Reading a nanobody interface through single mutations on an ankyrin repeat protein

The most distinctive residue of this binding site is an aspartate in an exposed loop of the target, which several parts of the binder reach at once. The target is an ankyrin repeat domain-containing protein from an unclassified Streptomyces, and the binder is a nanobody, a single antibody domain that binds mainly through three loops, CDR1, CDR2 and CDR3. The structures described here were computed, not measured, and every effect on binding is likewise a computational judgement, drawn from how a structure prediction model rated the interface.

Target sequence: MVADFSPAHQAVEMEDLDALGKLLDVGADVHEEHDGLSLLHHALDIAFNSDAECGEKQIDTVAFLLSRGADPTRRSGGGTGVSAEHMAFLADNARIFGMFAAWKREHGL

Starting nanobody sequence: EVQLVESGGGLVQAGGSLRLSCVASGITIGGYAMAWYRQPPGNERDWVATITSFGTSYADSVKGRFTVSRDNAKNTLYLQMNSLEPEDTATYYCWDVRRRIWGQGTLVTVSS

Residues are numbered sequentially along each chain, so antibody numbering schemes do not apply. The aspartate is the target's Asp35. In the starting model, the binder's framework residue Tyr37 hydrogen-bonded to it, the side chain of Thr50 in CDR2 hydrogen-bonded to its backbone, and Trp47 and Val97 lay against it. Two other areas mattered. Phe54 of CDR2 sat among the target's Phe48, Met87, Leu90 and Ala91, a largely hydrophobic patch, and Arg98 of CDR3 formed a salt bridge with the target's Glu13. Each step below made one mutation in the running best, and the mutation was kept only if the predicted result improved.

The first step was R100Q, in CDR3. Predicted affinity was essentially unchanged, and the starting design remained the running best. Arg100 had made only marginal contact with the target's Ala3, Asp4 and Phe5, whereas Gln100 settled against Phe5. Elsewhere, binder residues Tyr37 and Arg45 lost their contacts with the target's Val2. With little contact at stake at position 100, a small effect is unsurprising.

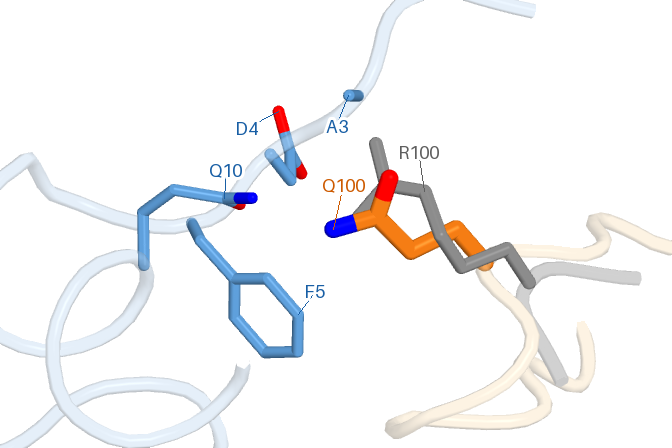
Close-up of R100Q with the target's Ala3, Asp4, Phe5 and Gln10, showing the old side chain in gray, the new one in orange and the target's residues in blue. These views use one predicted model apiece and draw its polar contacts as dashes; some don't hold up in repeat predictions, and the text doesn't count them.

Next came Y32F, in CDR1. The mutant was predicted to bind more strongly and became the running best. Tyr32 had only grazed the target's Asn49; Phe32 made firm contact with it. The two side chains differ by a single hydroxyl, so the gain may reflect a ring that sits more comfortably against the target without that polar group. New contacts also appeared between the binder's Trp47 and the target's Gly77, Thr50 and Leu37, and Val97 and Phe5.

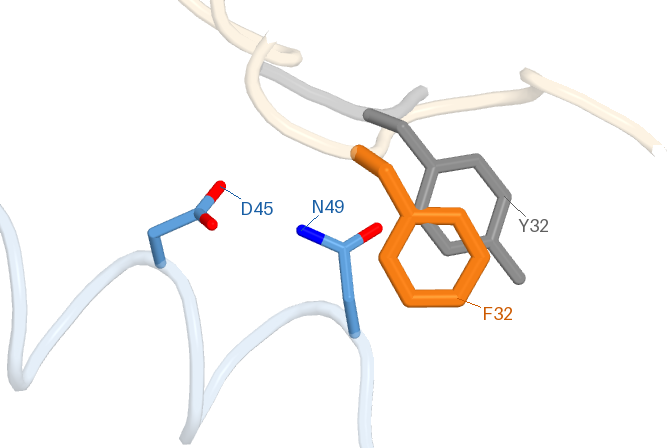
Close-up of Y32F with the target's Asp45 and Asn49.

R100Q was then made again, now alongside Phe32. The predicted effect was once more close to nil, and the mutation was not kept. In this background, the Arg100 side chain had hydrogen-bonded to the backbone of the target's Ala3 and touched Asp4 and Phe5; Gln100 kept only the Phe5 contact, and the binder's Trp47 lost Gly77. On paper that is a loss, so the contacts do not explain why the prediction held steady.

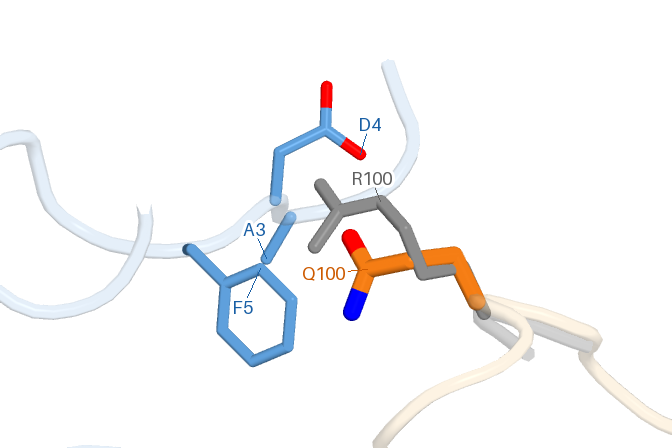
Close-up of R100Q, made alongside Phe32, with the target's Ala3, Asp4 and Phe5.

At the neighboring CDR3 position 97, the mutation was V97Y. It was expected to be a far weaker binder, and the running best stood. Val97 had rested against the target's Phe5 and Asp35. The model gave no reliable placement for the mutant, so its contacts cannot be read. Tyrosine is much bulkier than valine, and a plausible inference is that this spot lacked room for it.

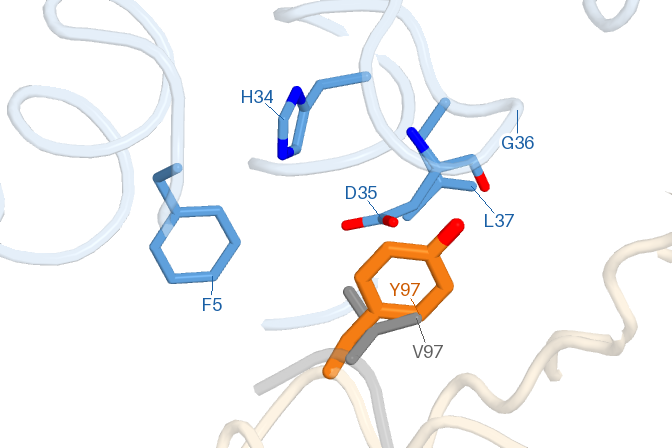
Close-up of V97Y, laid onto the earlier design's pose, with the target's Phe5, His34, Asp35, Gly36 and Leu37.

The following step, S53N, changed CDR2. It was predicted to strengthen binding by a large margin, and Asn53 joined Phe32 in the running best. Ser53 had hardly met the target's Asn49, while Asn53 hydrogen-bonded to it. Asparagine is longer than serine and carries a polar amide, which probably let it reach this partner. The binder's Phe32 also gained contact with the target's Asp45 and Ile46.

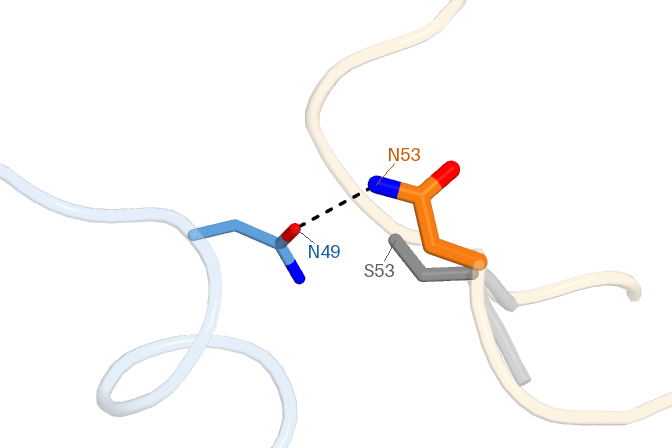
Close-up of S53N with the target's Asn49.

R100G returned to CDR3. This version ranked worse and was set aside. In the running best, Arg100 now formed a salt bridge with the target's Asp35, as well as hydrogen-bonding to the Ala3 backbone and touching Phe5. Gly100, with no side chain, merely brushed the target's Met1, Val2 and Ala3, and the binder's Trp95 lost its contact with Ala3. Loss of the positive charge opposite Asp35 is a likely part of the cost.

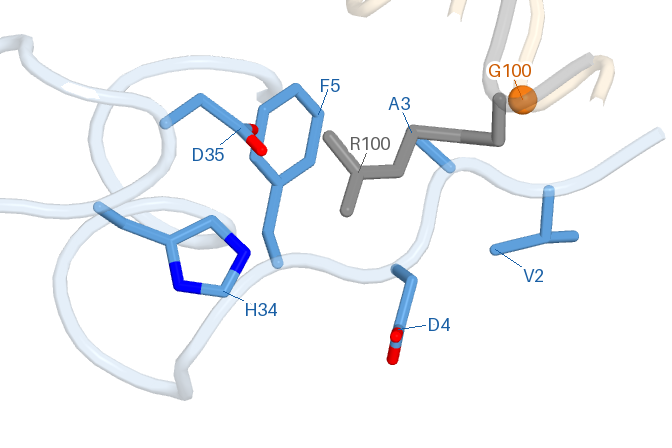
Close-up of R100G with the target's Val2, Ala3, Asp4, Phe5, His34 and Asp35.

S57R placed a long, charged side chain in CDR2. Predicted affinity was far lower, and Ser57 was retained. The serine side chain had hydrogen-bonded to the backbone of the target's Gly36. No trustworthy pose emerged for the arginine version, so its contacts are unknown, but the increase in size may have been too much for this position.

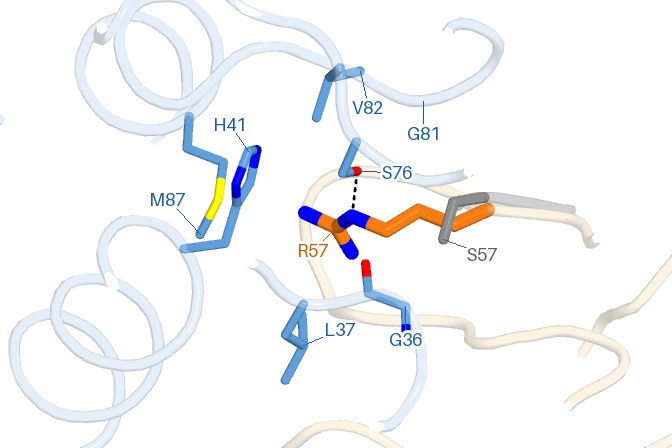
Close-up of S57R with the target's Gly36, Leu37, His41, Ser76, Gly81, Val82 and Met87.

The step after that was F32M, in CDR1. It was predicted to weaken binding severely, so Phe32 stayed. Phe32 had lain against the target's Asp45, Ile46 and Asn49, whereas Met32 held no lasting contact with the target. The backbone hydrogen bond from the binder's Ala33 to Asp45 disappeared, as did the packing of Arg98 against Glu13, although Tyr58 gained contact with Thr80. Methionine is hydrophobic but flexible and not aromatic, which suggests that a flat, rigid ring was worth having here.

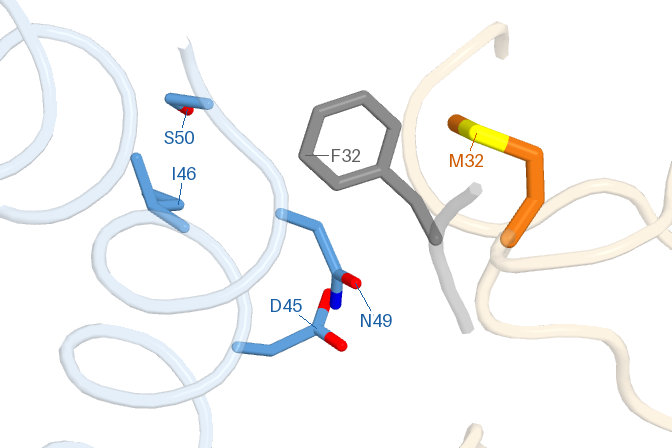
Close-up of F32M with the target's Asp45, Ile46, Asn49 and Ser50.

With R100W, a large aromatic replaced the arginine in CDR3. The predicted effect was strongly negative, and the running best did not change. Trp100 still touched the target's Phe5 but lost both the hydrogen bond to the Ala3 backbone and the salt bridge with Asp35. Contacts from the binder's Phe32 to Asp45 and Ile46, and from Trp102 to Val2, went too. Aromatic surface apparently did not make up for the missing charge.

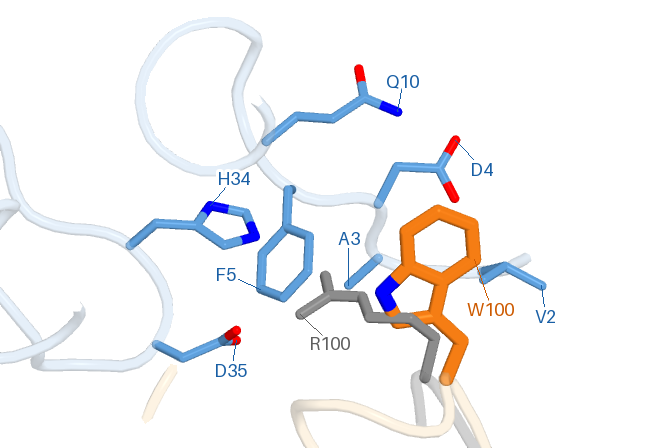
Close-up of R100W with the target's Val2, Ala3, Asp4, Phe5, Gln10, His34 and Asp35.

R98Y changed the other CDR3 arginine at the interface. The mutant ranked far worse and was not adopted. Arg98 had paired with the target's Glu13 through a salt bridge and had also touched Ile46. Tyr98 turned to other partners, touching Phe5, His42 and Asp45 and hydrogen-bonding to Asp45, while the binder's Phe32 lost Asp45 and Ile46. A neutral tyrosine cannot replace a charge pair with glutamate, and that may account for much of the drop.

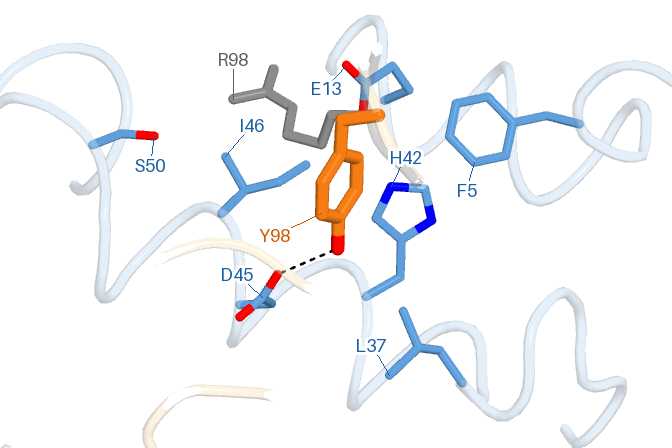
Close-up of R98Y with the target's Phe5, Glu13, Leu37, His42, Asp45, Ile46 and Ser50.

R100F tested a second aromatic at position 100. It was expected to be a much weaker binder, and Arg100 remained. Phe100 lay against the target's Ala3, Asp4 and Phe5, yet the salt bridge with Asp35 and the hydrogen bond to the Ala3 backbone were gone, and the binder's Phe32 lost Ile46. As with tryptophan, good contact without charge was not enough.

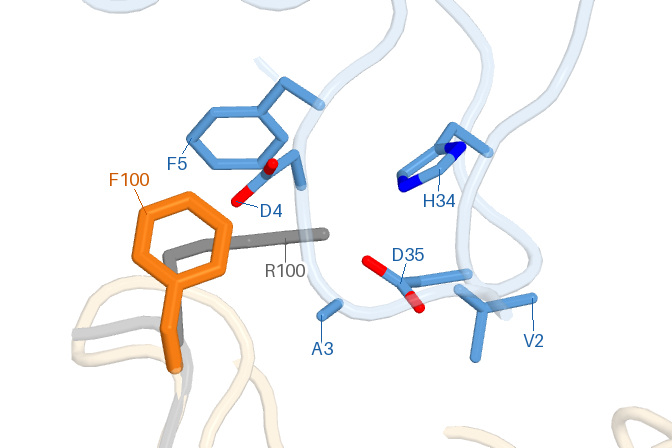
Close-up of R100F with the target's Val2, Ala3, Asp4, Phe5, His34 and Asp35.

F54L trimmed the hydrophobic residue in CDR2. Binding was predicted to be far weaker, and the mutation was dropped. Leu54 touched the same four target residues as Phe54 had: Phe48, Met87, Leu90 and Ala91. The visible losses lay in CDR1, where Phe32 lost Asp45 and Ile46 and the Ala33 backbone lost its hydrogen bond to Asp45. Leucine is smaller and has no aromatic ring, so it may have filled the patch less well, though the list of contacts at position 54 does not show this.

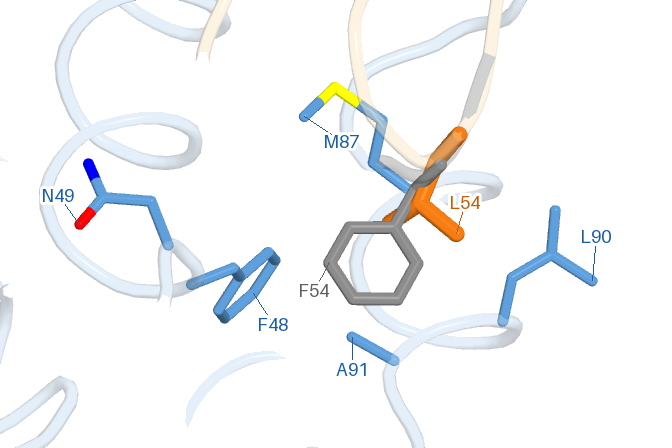
Close-up of F54L with the target's Phe48, Asn49, Met87, Leu90 and Ala91.

In CDR1, G31N followed. It ranked level with the running best, which was left as it was. Gly31 had met the target through a backbone hydrogen bond to Asn49, and Asn31 kept that bond. Because the backbone made the contact, a new side chain had little to disturb.

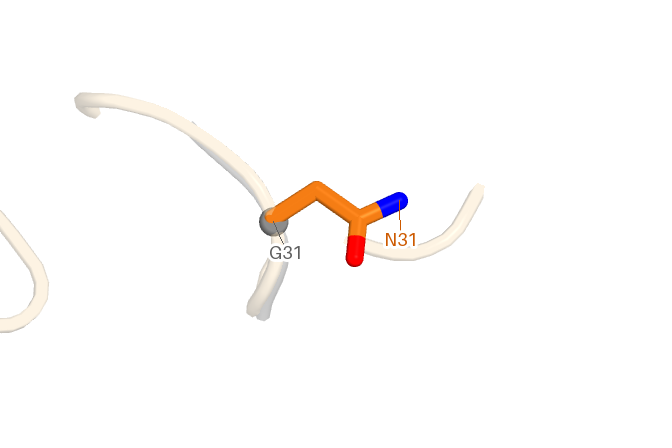
Close-up of G31N, where no target residue is close enough to be drawn.

T56N came next, in CDR2. Predicted affinity was higher, and Asn56 was carried forward with Phe32 and Asn53. The contacts at the site itself do not explain the gain, since threonine and asparagine both skimmed the target's Thr80, Gly81 and Val82. The one new contact was a hydrogen bond from the side chain of the binder's Lys63 to the backbone of Thr80, and whether it contributed is unclear.

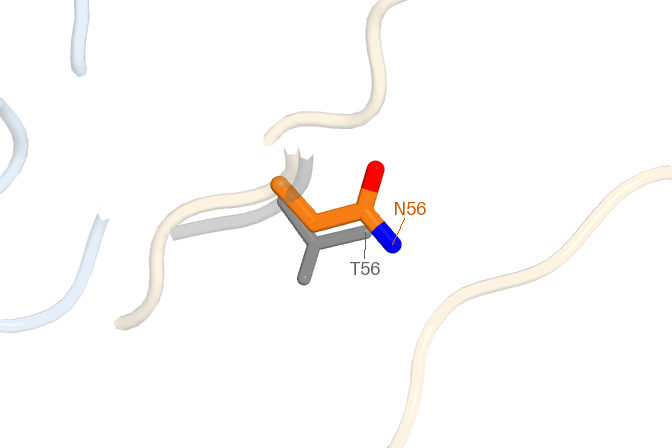
Close-up of T56N, where no target residue is close enough to be drawn.

N53L replaced the asparagine gained earlier in CDR2. It was predicted to weaken binding greatly, and Asn53 was kept. Leu53 only skirted the target's Asn49, without the hydrogen bond. The binder's Phe32 lost Asp45 and Ile46, and Trp47 lost Gly77. Leucine's side chain cannot hydrogen-bond, which fits the idea that position 53 calls for polarity as well as reach.

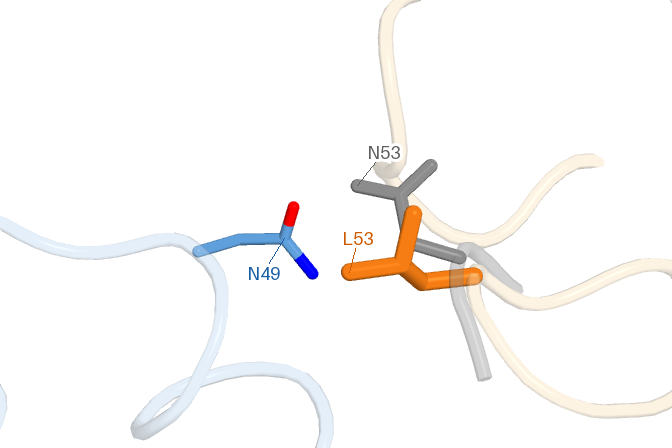
Close-up of N53L with the target's Asn49.

R98I put a hydrophobic residue opposite Glu13. The result ranked far worse, and Arg98 held its place. The arginine had both touched the target's Glu13 and Ile46 and formed the salt bridge with Glu13. The mutant's pose was too uncertain to interpret, but isoleucine, like tyrosine before it, has no charge to offer the glutamate.

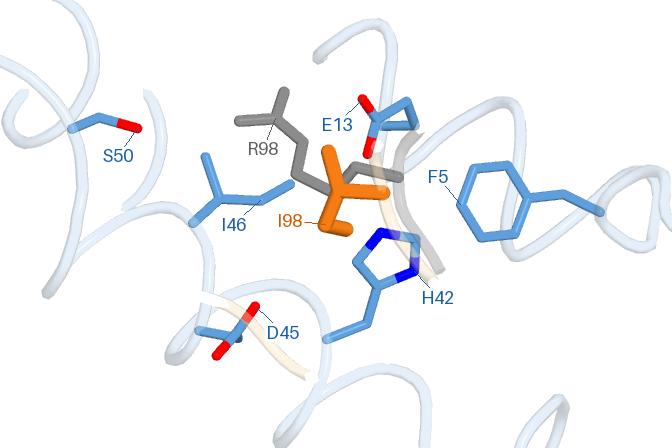
Close-up of R98I with the target's Phe5, Glu13, His42, Asp45, Ile46 and Ser50.

V97I made a far smaller change than V97Y had. Predicted affinity barely moved, and valine was retained. Ile97 touched the target's Phe5 and Asp35 just as Val97 had, as might be expected from two similar branched, hydrophobic side chains. The hydrogen bond from the binder's Lys63 to the Thr80 backbone vanished without a predicted penalty, a reason not to lean heavily on that bond.

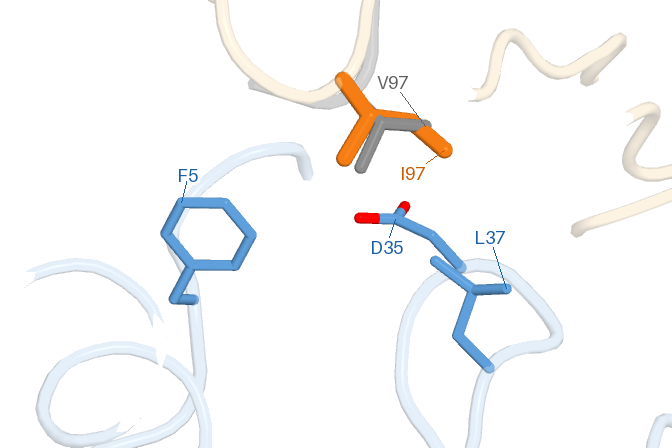
Close-up of V97I with the target's Phe5, Asp35 and Leu37.

S57R was then repeated, this time with Asn56 beside it. The predicted effect was again strongly negative, and the running best was unchanged. Ser57 now touched the target's Ser76 in addition to hydrogen-bonding to the Gly36 backbone. Once more the arginine could not be placed with any certainty, so excess size remains an inference, but the change next door had not rescued it.

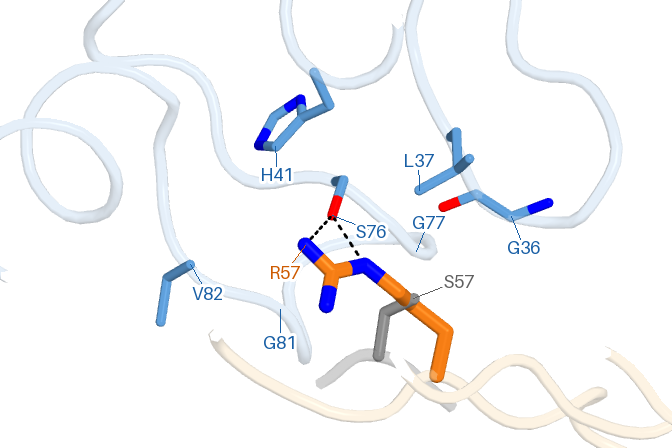
Close-up of S57R, made alongside Asn56, with the target's Gly36, Leu37, His41, Ser76, Gly77, Gly81 and Val82.

S57Q offered a shorter, uncharged alternative at the same position. It too was expected to bind less well, and it was not kept. Gln57 hydrogen-bonded to the target's Ser76 and touched Ser76 and Gly77, but the serine's bond to the Gly36 backbone was lost, along with that of the binder's Lys63 to the Thr80 backbone. Glutamine is still larger than serine, and its new contacts evidently did not repay the old one.

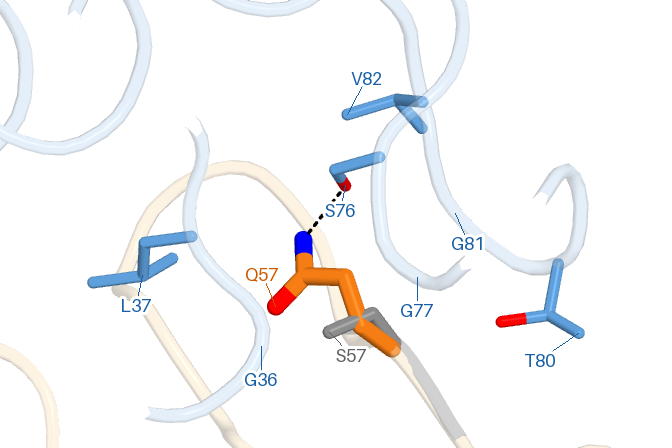
Close-up of S57Q with the target's Gly36, Leu37, Ser76, Gly77, Thr80, Gly81 and Val82.

The overall best was therefore the running best from the T56N step, which is the starting nanobody with Y32F + S53N + T56N. It was predicted to bind far more strongly than the start, and the model was confident in its interface.

Final nanobody sequence: EVQLVESGGGLVQAGGSLRLSCVASGITIGGFAMAWYRQPPGNERDWVATITNFGNSYADSVKGRFTVSRDNAKNTLYLQMNSLEPEDTATYYCWDVRRRIWGQGTLVTVSS

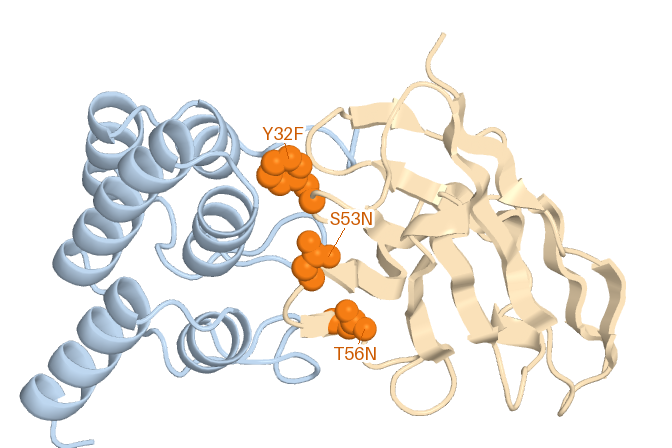
The whole final complex, with the target in pale blue, the binder in pale orange and the side chains that differ from the start as orange spheres.

Taken together, the predictions favor a binder that answers two acids on this target with two arginines. Arg98 faces Glu13, and both neutral replacements there were predicted to be much worse. Arg100 pairs with Asp35 in the final model, and glycine, tryptophan and phenylalanine all ranked below it. Glutamine was neutral at position 100, but only in earlier backgrounds where that salt bridge had not been seen, so its effect in the final design is unknown.

In CDR1 and CDR2, the predictions favor phenylalanine at position 32, beside the target's Asp45, Ile46 and Asn49, over both tyrosine and methionine. They favor phenylalanine over leucine at position 54, against the patch formed by Phe48, Met87, Leu90 and Ala91. Position 53 wants a polar side chain long enough to reach Asn49: asparagine did better than serine, and leucine did badly. Position 57 wants to stay small, with serine bonded to the Gly36 backbone. Position 97 accepts valine or isoleucine but not tyrosine. Asparagine at position 56 helped for reasons the contacts do not reveal, and position 31 tolerated the one change made there.

What to avoid, then, is giving up either arginine for aromatic or hydrophobic bulk, crowding positions 57 and 97, and putting a purely hydrophobic side chain at position 53. Tyr37, Trp47 and Thr50 also meet Asp35 in the final model, but none of them was mutated, so their importance is inferred from contacts alone.